Biochemist: The target is ATP synthase subunit delta from unclassified Elusimicrobiota: MKDIFTGRHYARSFFSVLDKQMDSTGEVFAGLSEIVNNSPEMNKFLAHPLFSREEKKAALFKSIKGKIPPEVAECVGILIEKRKTLLIPDILAELRRLVKEKQGVGQVFVESSYELSEKEKKQLEGKLSAFTGKKTEVVYSVKKELIGGLIIKIGGAIMDNSLKTKINNLKEQLS

The starting minibinder is: NSDEKLAKENPKLFVALLGVAFEVISEFRKNGSKNGLSEEEAVRKALREELEALGVEDIEEAIEAVMSFLKKLQ

Structural biologist: All structures and binding effects here are computed predictions, not measurements.

Biochemist: The first trial is V15I. Binder Val15 rests against target Phe51, Glu55, Ala58 and Ala59. Does the swap weaken or strengthen association?

Structural biologist: It is predicted to weaken it greatly, leaving no reliable binding arrangement. Isoleucine's extra carbon might crowd this spot, but the contacts don't establish that.

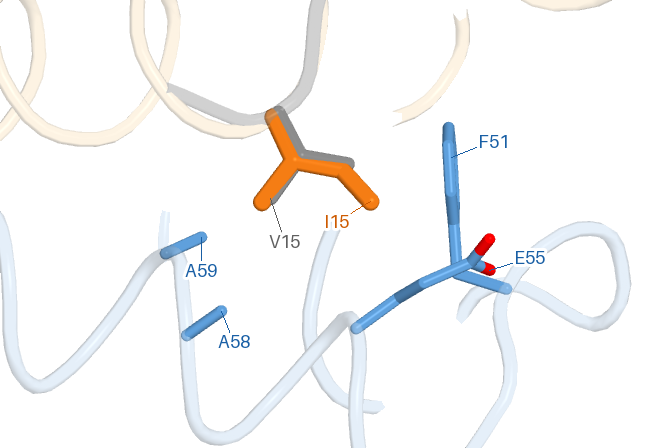
V15I, with the old side chain gray, the new one orange, and target Phe51, Glu55, Ala58 and Ala59 blue. Only one of the repeated predictions is pictured each time, with dashes for its possible hydrogen bonds; the text counts only contacts that most of the models share.

Biochemist: Binder Phe22 lies against target Glu41, Met42 and Phe45. Could F22Y boost binding?

Structural biologist: No, predicted binding falls sharply, and the binder's placement becomes uncertain. Tyrosine's hydroxyl may be costly to bury in this largely greasy patch.

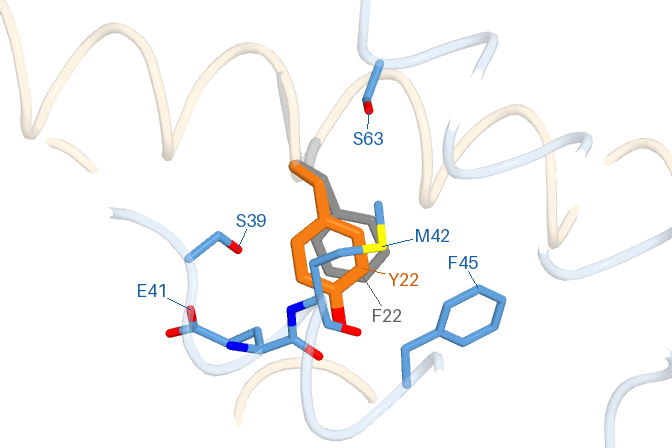
F22Y beside target Glu41, Met42 and Phe45.

Biochemist: Binder Glu50, in helix 3, forms a salt bridge with target Lys62. Does E50D compromise recognition?

Structural biologist: Yes, severely in the prediction, with no dependable complex. Aspartate keeps the charge but is one carbon shorter, so reach may matter.

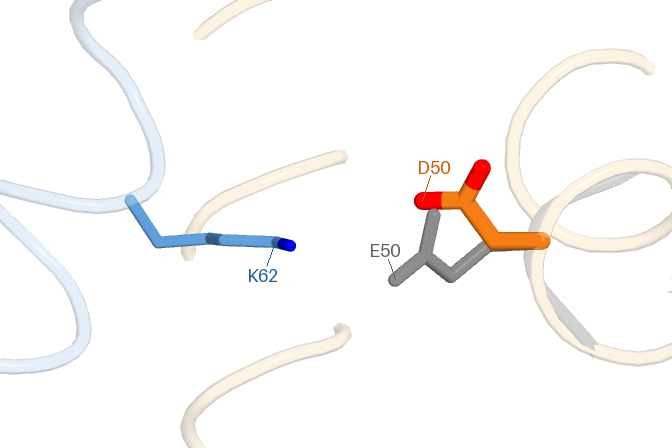
E50D beside target Lys62.

Biochemist: Binder Phe14 touches target Phe51, and binder Leu70 grazes target Glu41. Binder Leu73 meets target Glu41, Lys44 and Phe45, its backbone hydrogen-bonding to that lysine. What would you anticipate from F14L, L70A and L73M together?

Structural biologist: A steep predicted decline, without a settled placement. Hydrophobic packing may suffer, but this trial cannot apportion blame.

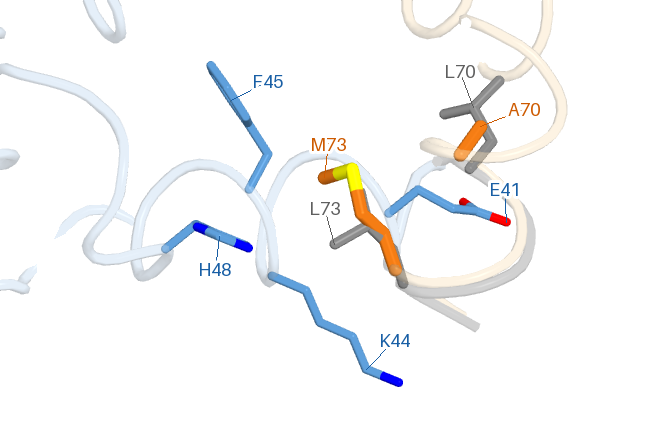
L73M and L70A with target Glu41, Lys44, Phe45 and His48.

Biochemist: Binder Ser26 hydrogen-bonds to the target's Glu34 backbone and touches its Ile35. What is the expected outcome of S26P?

Structural biologist: Much poorer predicted binding, with no trustworthy arrangement. Proline cannot donate that hydrogen bond and probably distorts helix 2, the binder's main contact helix.

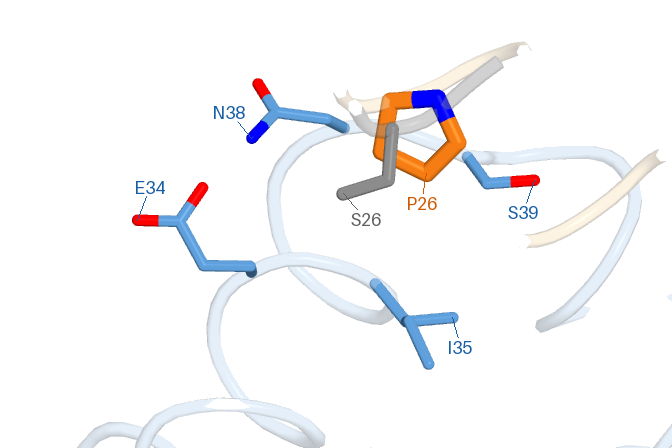
S26P with target Glu34, Ile35, Asn38 and Ser39.

Biochemist: Back to binder Phe22, against target Glu41, Met42 and Phe45. Does F22V weaken or strengthen association?

Structural biologist: It greatly weakens modelled association, and no clear complex emerges. Valine probably leaves a gap. Together with the tyrosine result, that suggests a site closely fitted to phenylalanine.

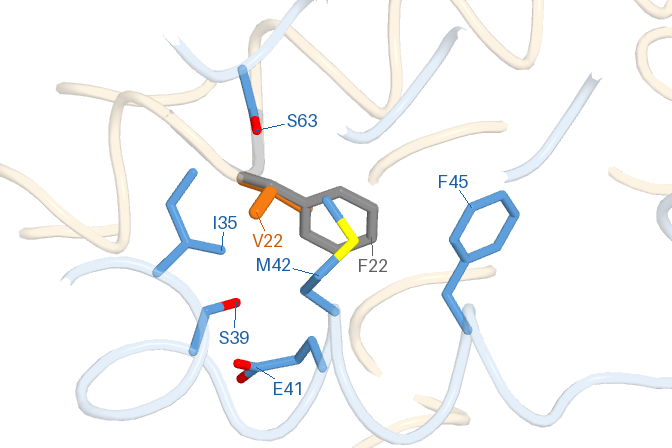
F22V with target Ile35, Glu41, Met42 and Phe45.

Biochemist: Could F14L alone, replacing the binder ring that meets target Phe51, boost binding?

Structural biologist: No, computed binding drops heavily, leaving the placement unresolved. Leucine may be a poor substitute for contact between two aromatic rings. This swap could by itself account for the earlier triple's decline.

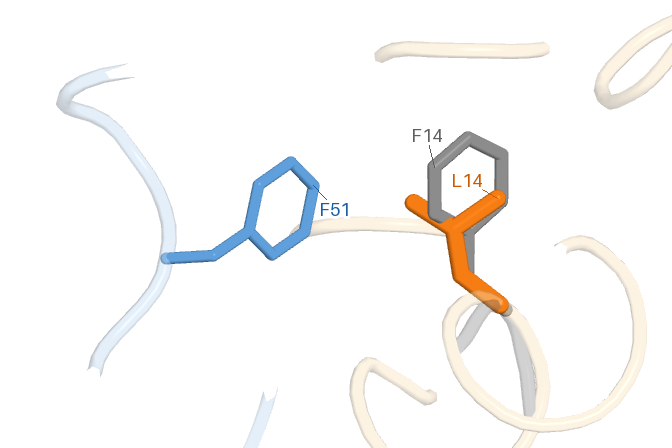
F14L beside target Phe51.

Biochemist: Binder Leu18 touches target Phe45, binder Glu50 pairs with target Lys62, and binder Phe69 meets target Phe45, His48 and Phe51. Do L18I, E50L and F69L together compromise recognition?

Structural biologist: Yes, predicted recognition suffers badly, with no reliable fit. Losing a salt bridge and an aromatic ring could explain it, though no swap is isolated.

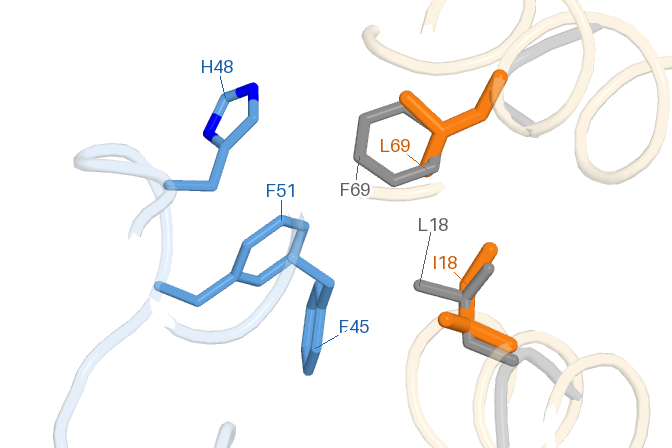
F69L and L18I with target Phe45, His48 and Phe51.

Biochemist: The template is still the starting design, with Ser26 contacting target Glu34 and Ile35. What would you anticipate from S26N?

Structural biologist: A predicted improvement, so this becomes the template. Asn26 rests against both residues and hydrogen-bonds to target Asn38 in place of the Glu34 backbone. Its longer amide side chain probably reaches further while, unlike proline, preserving the helix.

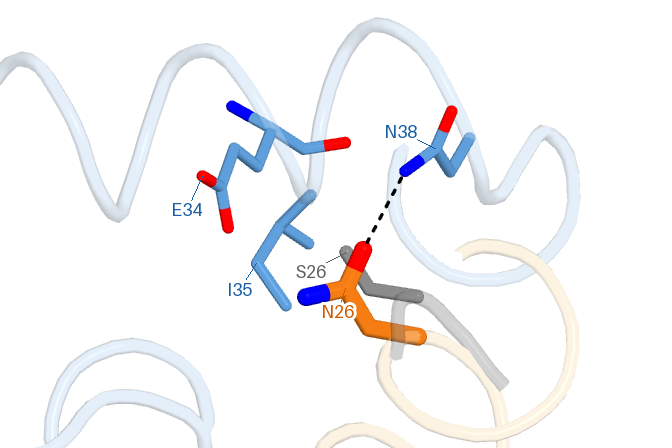
S26N with target Glu34, Ile35 and Asn38.

Biochemist: Binder Lys8 leans on target Leu50, while binder Pro11 and Leu70 just brush target Glu55 and Glu41, respectively. What is expected from K8S, P11A and L70Y?

Structural biologist: Greatly diminished binding is predicted, with no convincing complex. Shortening the lysine, changing the start of helix 2 or adding a bulky tyrosine could each contribute.

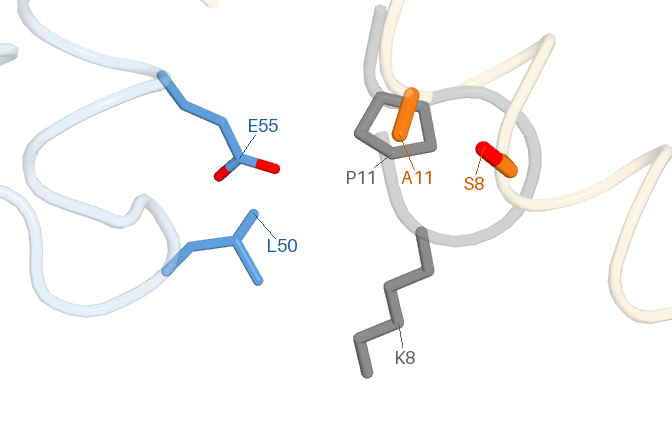
K8S and P11A with target Leu50 and Glu55.

Biochemist: The template's Glu23 touches target Ser63. Does E23A weaken or strengthen association?

Structural biologist: It strengthens predicted association greatly, and joins S26N in the template. Ala23 still touches Ser63. The glutamate's original salt bridge to target Lys65 is already absent after S26N, so alanine may avoid burying an unpaired charge while also favoring the helix.

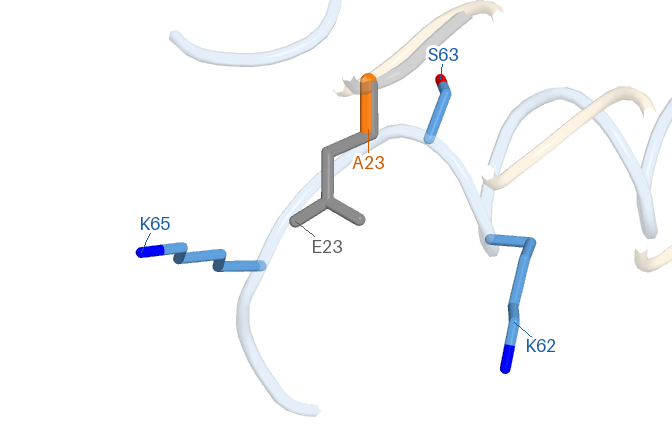
E23A with target Lys62, Ser63 and Lys65.

Biochemist: Binder Val24 has no consistent contact with the target. Could V24A boost binding?

Structural biologist: No, predicted binding stays about level, and the template stands. Ala24 makes no lasting contact either, which may explain the tolerance, although binder Ala7 loses its contact with target Phe51.

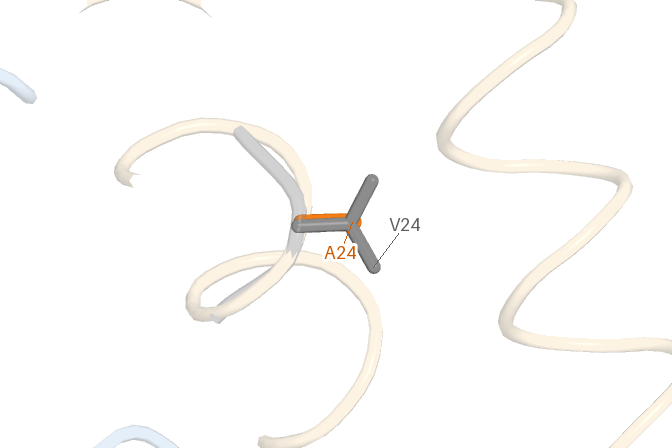
V24A in the binder.

Biochemist: In this template, Val15 still meets target Phe51, Glu55, Ala58 and Ala59. Does V15I compromise recognition here?

Structural biologist: No, modelled recognition is essentially unaffected, so the template keeps valine. Ile15 retains those contacts and adds target Phe45, while binder Ala7 loses target Phe51, perhaps offsetting the gain. The same swap is very damaging in the starting design, so its effect seems to depend on the surrounding sequence. The contacts don't explain why.

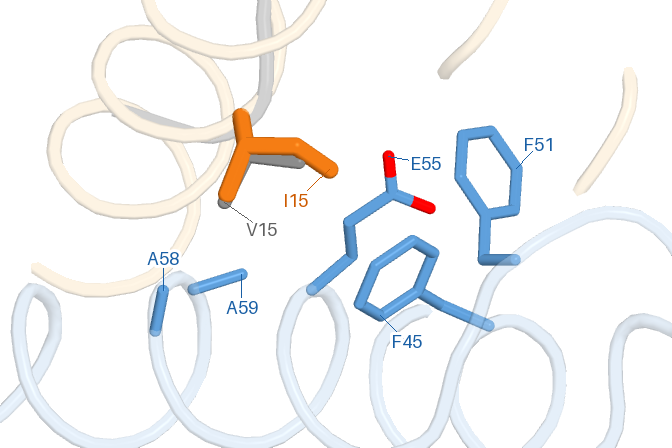
V15I with target Phe45, Phe51, Glu55, Ala58 and Ala59.

Biochemist: Binder Ala16 only skims target Lys62. What would you anticipate from A16S?

Structural biologist: Essentially no predicted change, so it is not kept. Ser16 skims that lysine too, and its hydroxyl apparently adds little.

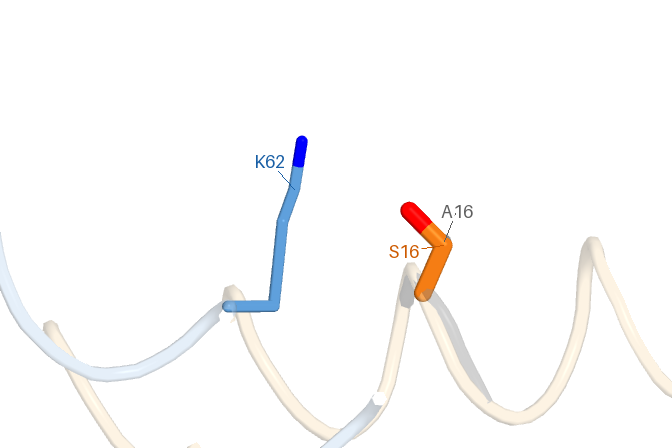
A16S beside target Lys62.

Biochemist: Binder Ala7 touches target Phe51, binder Val15 meets target Phe51, Glu55, Ala58 and Ala59, and binder Ile25 has no regular target partner. What is expected from A7M, V15I and I25M together?

Structural biologist: Improved binding is predicted, and all three are kept. Met7 touches target Phe51, Ile15 again adds target Phe45, and Met25 reaches target Glu41, to which binder Gln74 regains a hydrogen bond. The long, flexible Met7 may preserve the contact that alanine loses with V15I alone, but neither methionine is tested separately, so the credit belongs to the combination.

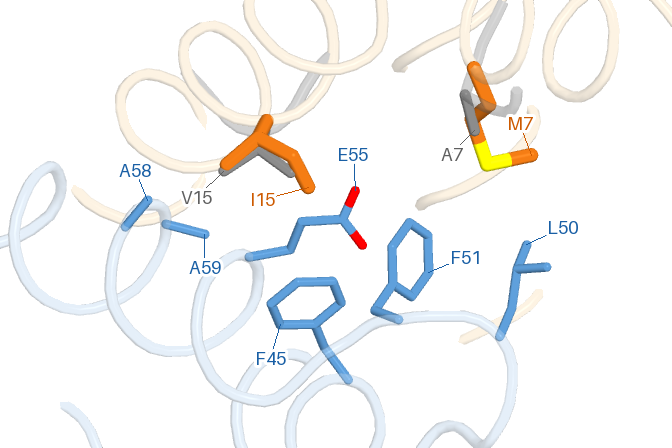
V15I and A7M with target Phe45, Leu50, Phe51, Glu55, Ala58 and Ala59.

Biochemist: Which design is best overall?

Structural biologist: The one carrying A7M, V15I, E23A, I25M and S26N, predicted to bind far better than the start: NSDEKLMKENPKLFIALLGVAFAVMNEFRKNGSKNGLSEEEAVRKALREELEALGVEDIEEAIEAVMSFLKKLQ

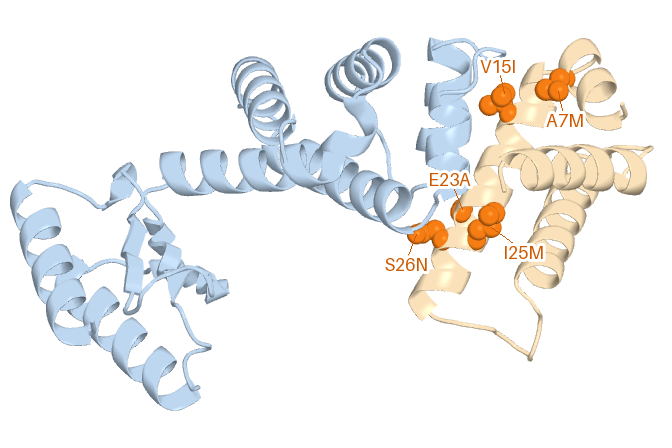
The final complex, with the target pale blue, the binder pale orange, and side chains that differ from the start as orange spheres.

Biochemist: What does this target want from a binder?

Structural biologist: The predictions favor a hydrophobic face over target Phe45 and Phe51. The binder supplies phenylalanines at 14, 22 and 69, leucines at 18 and 73, and Ile15 in combination with Met7 and Met25. The evidence is most direct for Phe14 and Phe22, since 18, 69 and 73 change only in groups.

Around that face, they favor a small, uncharged alanine at binder position 23 and asparagine at 26, which in the final complex hydrogen-bonds to target Glu34 and Asn38. Binder Arg29, Lys30 and Glu50 form salt bridges with target Glu41, Glu34 and Lys62, respectively.

They disfavor replacing the binder's rings at 14 or 22 with smaller aliphatic side chains, adding a hydroxyl at 22, shortening Glu50, or putting proline at 26.